# Minibinder design review: a Paracoccaceae host attachment protein

The target was the host attachment protein from Paracoccaceae, possibly a single domain of it.

Target sequence: MRLPNKAGVIVADGEKYLVLRNHGEGFRIDLRVEETRSEPNPSHSAELGSDRPGRFPRPASSARETVEETDWKRLAKEVFATSLAEHVNRAVKGGDFKKLVIVADARTLGVLRSRFDDRARSAILHEIEGDYTRHTLPDITTMLNRAE

Starting binder: DPRIRISREEFAALVTAELIEEAFRNLRALRGPARRDPALRAEYETARRMVRFLDRRRRRFRGGELTDFKRTVLREAMEHIRETNRRFRAILQ

Predicted complex (target, then binder):
Amino acid sequence: MRLPNKAGVIVADGEKYLVLRNHGEGFRIDLRVEETRSEPNPSHSAELGSDRPGRFPRPASSARETVEETDWKRLAKEVFATSLAEHVNRAVKGGDFKKLVIVADARTLGVLRSRFDDRARSAILHEIEGDYTRHTLPDITTMLNRAE
Amino acid sequence: DPRIRISREEFAALVTAELIEEAFRNLRALRGPARRDPALRAEYETARRMVRFLDRRRRRFRGGELTDFKRTVLREAMEHIRETNRRFRAILQ
Repeated sequence: MRLPNKAGVIVADGEKYLVLRNHGEGFRIDLRVEETRSEPNPSHSAELGSDRPGRFPRPASSARETVEETDWKRLAKEVFATSLAEHVNRAVKGGDFKKLVIVADARTLGVLRSRFDDRARSAILHEIEGDYTRHTLPDITTMLNRAE
Repeated sequence: DPRIRISREEFAALVTAELIEEAFRNLRALRGPARRDPALRAEYETARRMVRFLDRRRRRFRGGELTDFKRTVLREAMEHIRETNRRFRAILQ
């Protein structure tokens, strides 16, 4: 993809986002990190924030607890994505970004789209579905080049 | 991850019935408009999911322990509901 110099690239999931800036131009993409934000959780790692169902059956009381914890994680992801959208809205209004690319998983994109204001929507060049928050900058650059 | 014991009354102060009831009133009034306007529909659906979760927890909570994580999520969710109520009131004017 062709990317303007100084274009922002937001890479997010429901727990973490990266704010990247293109220092290159056109097809020579050169991404650098400006900001990283993760869900605040003093006792949780990325593993806990991306809680996976067990592969083995669990006792009935454990199954209820797992379903309840899944519902809390879902709410937390929606809150995190809502807050990110409002951060982007403020950043665009404040002149930090003229053009943006948004890269996020489907659920996060859905929430972001519901909260972007008209200025932010006008600044967005592309929305790309995928969770790249744990990928390297070269991997993200390769993905952007192939998304054309 | 510290757990703090929260009474039913303390939970009610955190997850305010008045804000949730206003949110449901607004969602009912905006159901038709949201079907006709895709941008409004997206915000409507996000608010609806968040409000339903909060109302379900509010009605089921009989006291118990909450982690700092859950208290933070509830506080932030209620802030977003308050802001959403403000925006929806403006649309319904």

All structures and binding effects described here were computed, and none was measured.

## Helix 4 and the target surface around W72

Round 1 changed the binder's D1 and F69, as D1G and F69Q. For this binder, the pair was predicted to help binding. Position 1, in a loop, had no lasting contact with the target before or after. In helix 4, F69 had rested against the target's E39, N41 and A76, whereas Q69 lay against its P42. An amide may suit this largely polar patch better than a phenyl ring, but neither change was tested alone. Both were carried forward.

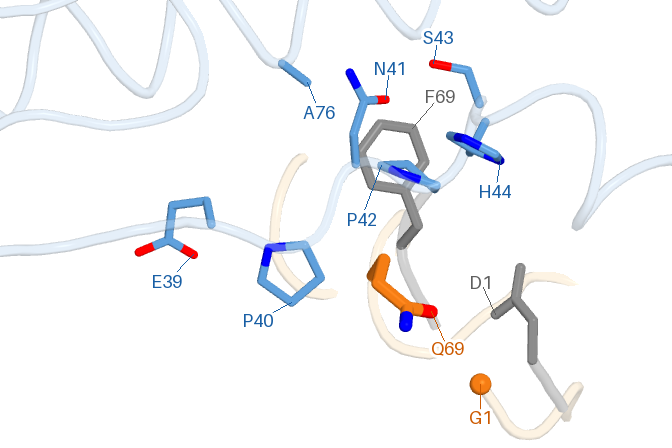
The F69Q and D1G variant near target residues E39 to H44 and A76, with the old side chain gray, the new one orange and the target's residues blue. These views use one predicted model apiece and draw its polar contacts as dashes; the text follows the consensus of the predictions, so the two can differ.

Round 2 tried Q69M and A77Q, both in helix 4. My guess, from the predictions, is that they greatly weakened binding. The binder's Q69 had contacted the target's P42, and its A77 had grazed the target's L75 and V79. The variant could not be placed reliably, so its contacts were unknown. Glutamine may have been too large or polar beside those hydrophobic residues, though the methionine could also have been responsible. Neither was kept.

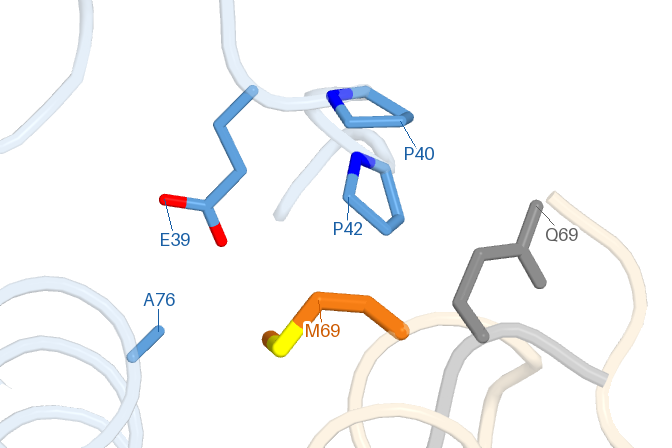
Q69M, shown with the target's E39, P40, P42 and A76.

Round 3 made K70G and L74F in helix 4. By the model's reckoning, this variant was a far weaker binder than the best design so far. The binder's K70 had formed a salt bridge with the target's E69 and lain against its W72. Glycine only brushed the target's P42 and W72, while the binder's F74 touched W72 as leucine had. The binder also shifted on the target. Glycine removes the charge and tends to destabilize helices, but the bulkier phenylalanine may have contributed. The pair was dropped.

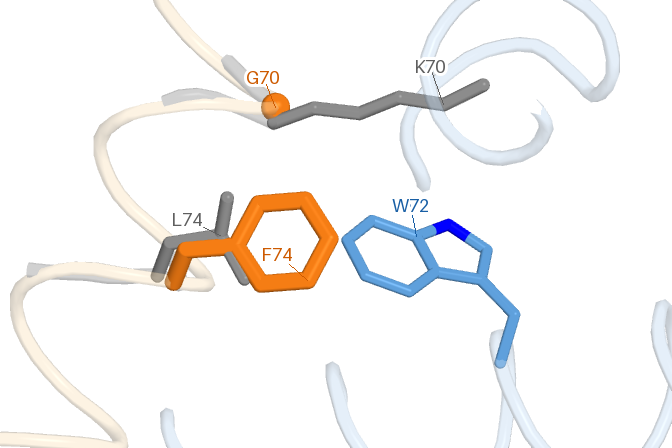
K70G and L74F beside the target's W72, with the old binder laid onto the new pose.

Round 4 combined L74E and E83Q in helix 4. Computationally, the binder carrying them bound unfavorably compared with the best design so far. Its E74 still met the target's W72, and its Q83 remained at the fringe of the target's E86 and R115. With contacts so similar, the cause was unclear, although a carboxylate is probably a poorer neighbor for a tryptophan ring than leucine. Both were discarded.

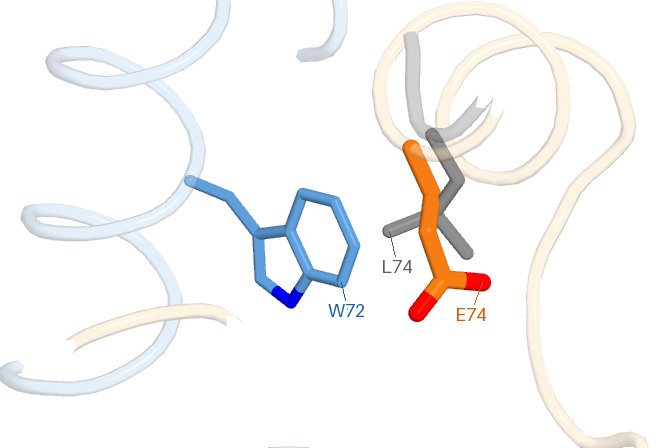
L74E next to the target's W72.

Round 5 tested K70F alone. For this binder, it was predicted to hinder binding severely. Phenylalanine contacted the target's P42 and W72 but could not form the salt bridge to its E69, and the binder again moved. Both replacements at position 70 had now removed the charge and accompanied a shift, suggesting that lysine helped set the binder's orientation. K70 stayed.

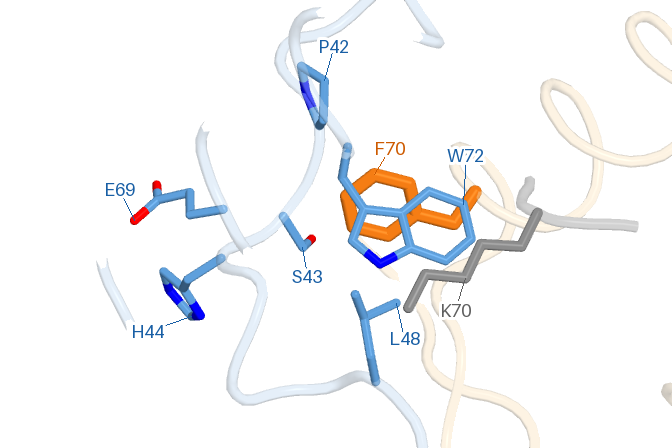
K70F among the target's P42, S43, H44, L48, E69 and W72.

Round 6 introduced V73P and E76Q in helix 4. My guess is that the pair weakened binding sharply, as modelled. The binder's position 73 still sat on the target's L75 and A76, and its position 76 on the target's V79. Farther along, however, the binder's H80 lost its contact with V79 and its hydrogen bond to the target's S83. Proline lacks the backbone NH that a helix needs and may have distorted this stretch, though its effect was not isolated. Neither change was retained.

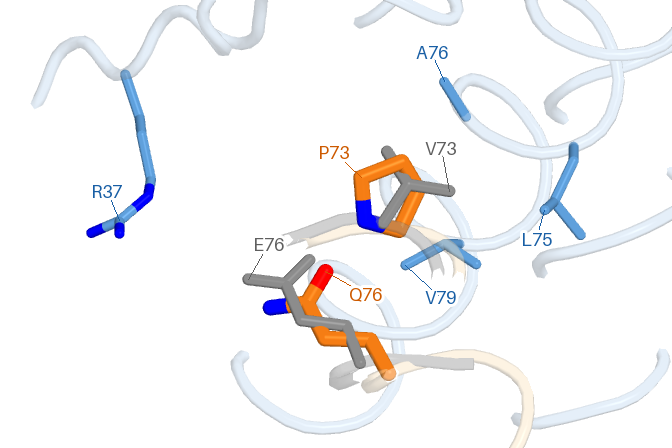
V73P and E76Q, with the target's R37, L75, A76 and V79.

## Helix 3 and its neighbors across the target face

Round 7 made E43M and L54E in helix 3. By the model's reckoning, the variant was a much weaker binder than the best design so far. The binder's E43 had formed a salt bridge with the target's R115, and its L54 had lightly touched the target's L75. No dependable placement emerged for the variant. Losing the charge pair or putting an acid near a hydrophobic surface could each have been costly. Both were set aside.

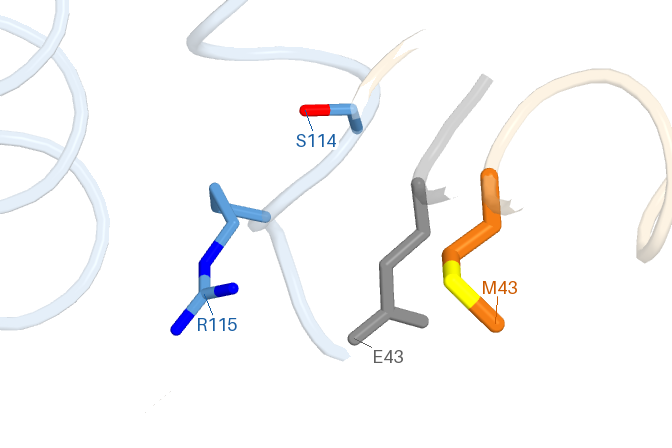
E43M near the target's S114 and R115, with the variant laid onto the earlier design's pose.

Round 8 paired R57Q in helix 3 with E76L in helix 4. Computationally, this binder bound less favorably than the best design so far. Its R57 had made a salt bridge with the target's E68, while Q57 rested on the target's W72 instead. The binder's L76 contacted the target's V79, as glutamate had. The lost charge pair was a plausible cause, but the two effects could not be separated. The pair was not kept.

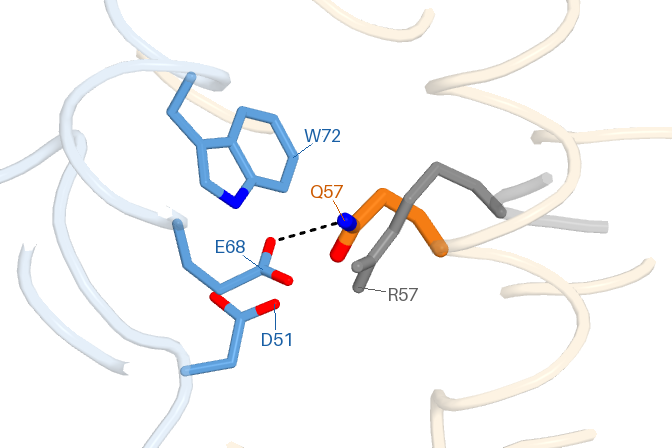
R57Q, shown with the target's D51, E68 and W72.

Round 9 tried A42M and M50L in helix 3. For this binder, they were predicted to hinder binding. The binder's A42 had touched the target's S114, and methionine extended that contact to its R113. The binder's M50 had loosely spanned the target's L75, E78, V79 and T82, whereas leucine brushed only L75 and V79. The shorter, branched side chain may have covered this surface less well, or M42 may have crowded its site. Both were dropped.

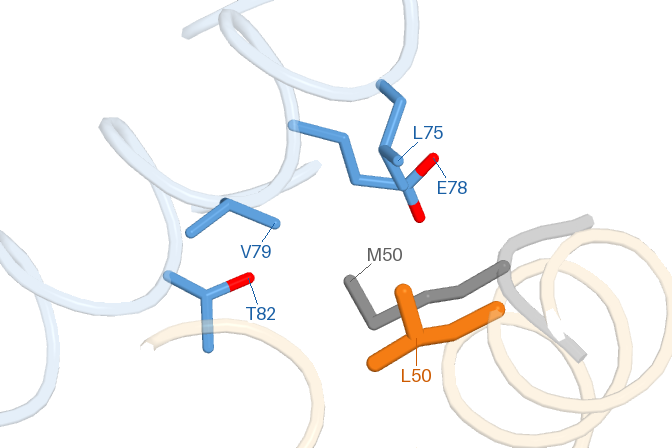
M50L facing the target's L75, E78, V79 and T82.

## Helix 4 from the target's E86 to W72

Round 10 made H80Q and E83R. My guess, going by the predictions, is that they strengthened binding. The binder's H80 had lain against the target's V79, T82 and S83, hydrogen bonding to the serine. Q80 stayed against V79 and T82 and hydrogen bonded to the V79 backbone. The binder's E83 had hovered near the target's E86 and R115, and R83 formed a salt bridge with E86. Elsewhere, the binder's R57 gained a salt bridge with the target's D71.

Replacing an acid with a base beside an acid made chemical sense, but the credit belonged to the pair. A salt bridge from the binder's R3 to the target's D51 vanished here, as in several variants predicted to be weaker, so its loss was a poor guide to outcome. Both changes were carried forward.

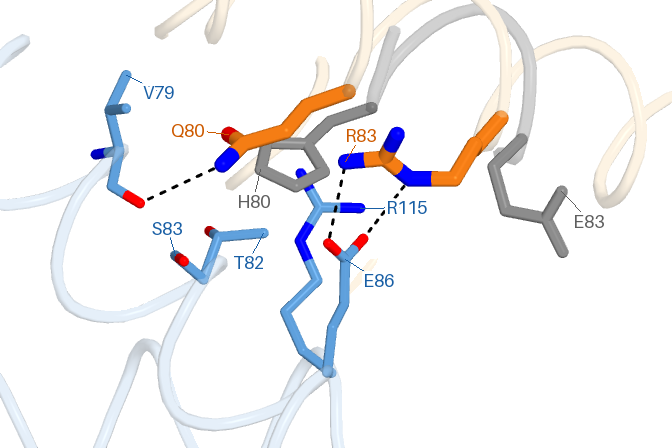
H80Q and E83R with the target's V79, T82, S83, E86 and R115.

Round 11 tested L74K alone. By the model's reckoning, this variant was a weaker binder than the best design so far. Lysine still contacted the target's W72, and the binder's L66 now touched it too. Together with the earlier glutamate variant, this suggested that position 74 preferred a nonpolar side chain to either charge. Leucine remained.

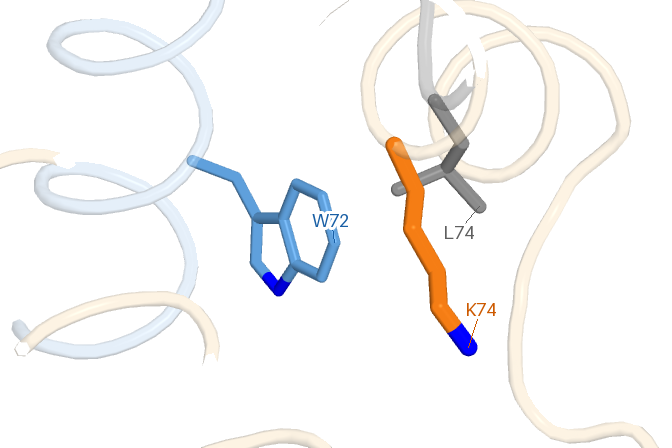
L74K beside the target's W72.

## Helix 3 around the target's R115 and E78

Round 12 made A47S. Computationally, the binder carrying it bound favorably compared with the best design so far. Alanine had only skimmed the target's R115, while serine hydrogen bonded to it. The binder's T84 gave up its own hydrogen bond to that arginine, and its Q69 gained contact with the target's N41. The small hydroxyl probably offered R115 a better-placed partner with little added bulk. A47S was carried forward.

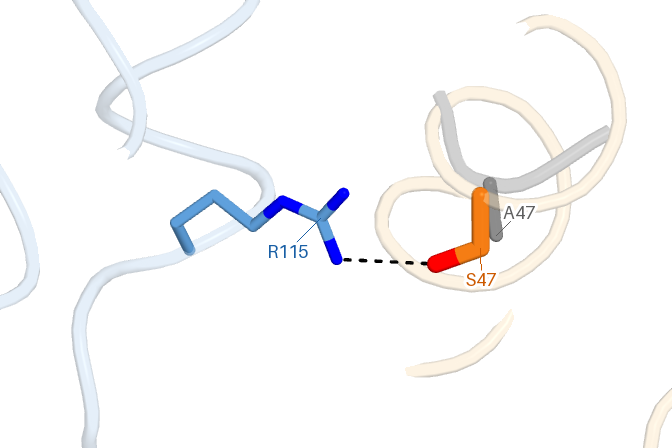
A47S next to the target's R115.

Round 13 tried A39Q. For this binder, it was predicted to be roughly binding-neutral. Alanine had just reached the target's R121. Glutamine lay against it and hydrogen bonded to the backbone of the target's R113, but the binder's G1 and T67 lost their contacts with the target's E47. Gains and losses may have cancelled, and alanine stayed.

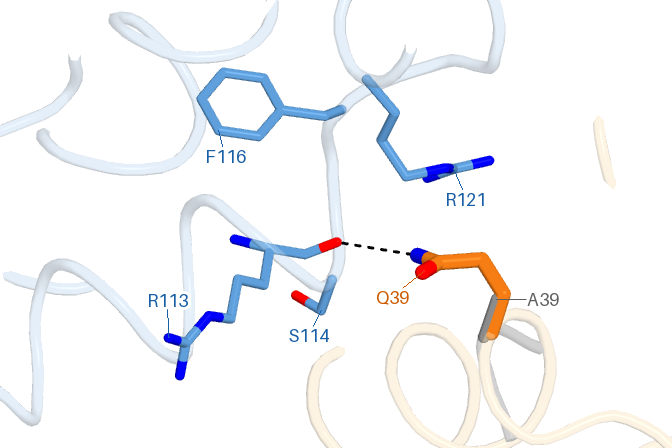
A39Q with the target's R113, S114, F116 and R121.

Round 14 combined T46I in helix 3 with L74I in helix 4. My guess from the modelling is that they left binding about unchanged. The binder's T46 had hydrogen bonded to the target's S114, whereas isoleucine only brushed its E78, V111, S114 and R115. The binder's I74 preserved a nonpolar contact with the target's W72. The hydrogen bond appeared dispensable, unless one change offset the other. Neither was adopted.

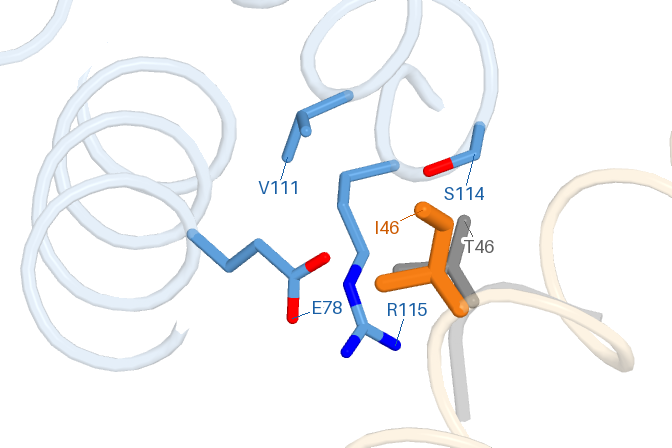
T46I among the target's E78, V111, S114 and R115.

Round 15 tested R49Q. By the model's reckoning, the variant was about as good a binder as the best design so far. The salt bridge from the binder's R49 to the target's E78 became a glancing contact, while the binder's R57 gained a salt bridge with the target's E68. The original pair may have been worth little, or the new one may have compensated. R49 was retained.

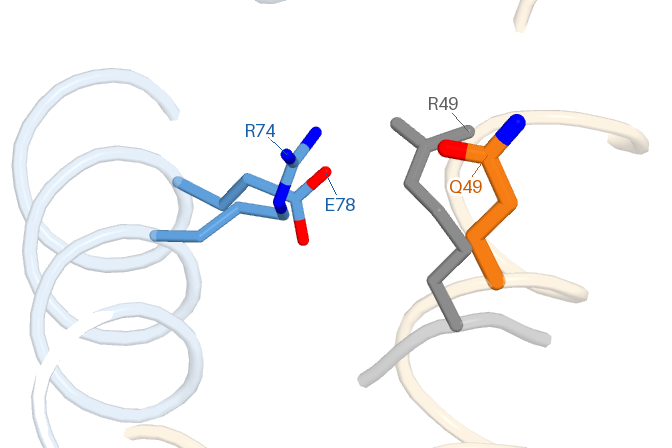
R49Q near the target's R74 and E78.

## The interface as a whole

The best design overall came from round 12 and carried D1G, A47S, F69Q, H80Q and E83R. It was predicted to bind far better than the starting design, with a confidently modelled interface.

Final binder: GPRIRISREEFAALVTAELIEEAFRNLRALRGPARRDPALRAEYETSRRMVRFLDRRRRRFRGGELTDQKRTVLREAMEQIRRTNRRFRAILQ

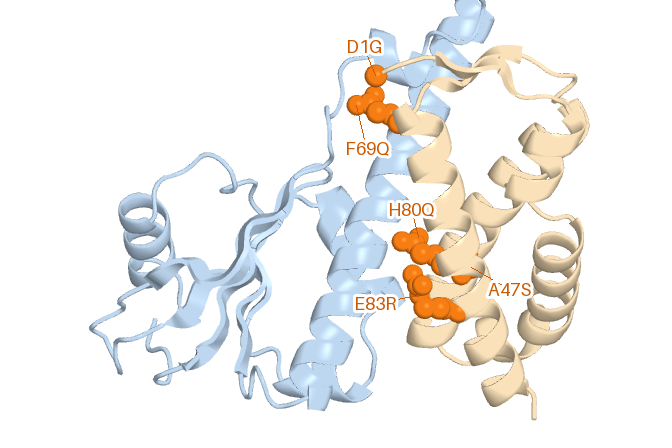
The final complex, with the target pale blue, the binder pale orange and side chains that differ from the start as orange spheres.

The predictions favored a nonpolar center, with the binder's M50, F53, V73 and L74 covering the target's W72, L75 and A76. At binder position 74, leucine or isoleucine appeared suitable, while charges fared poorly. F53 was never varied, so its importance rested on contacts alone. Lysine was preferred at binder position 70, although its final contact was with the target's W72 and the earlier salt bridge was no longer evident.

Around that center, the predictions favored polar partners. The clearest was a serine at binder position 47 for the target's R115. Supported only as parts of paired changes were glutamine at 69 for the target's N41, glutamine at 80 for its V79 backbone and S83, and arginine at 83 for its E86. Binder positions 39, 46 and 49 appeared more tolerant.

The predictions argued against removing the binder's K70 or putting a charge at its position 74. On evidence from pairs alone, they also discouraged glycine or proline within helix 4, glutamine at 77, an acid at 54, and giving up E43, M50 or R57.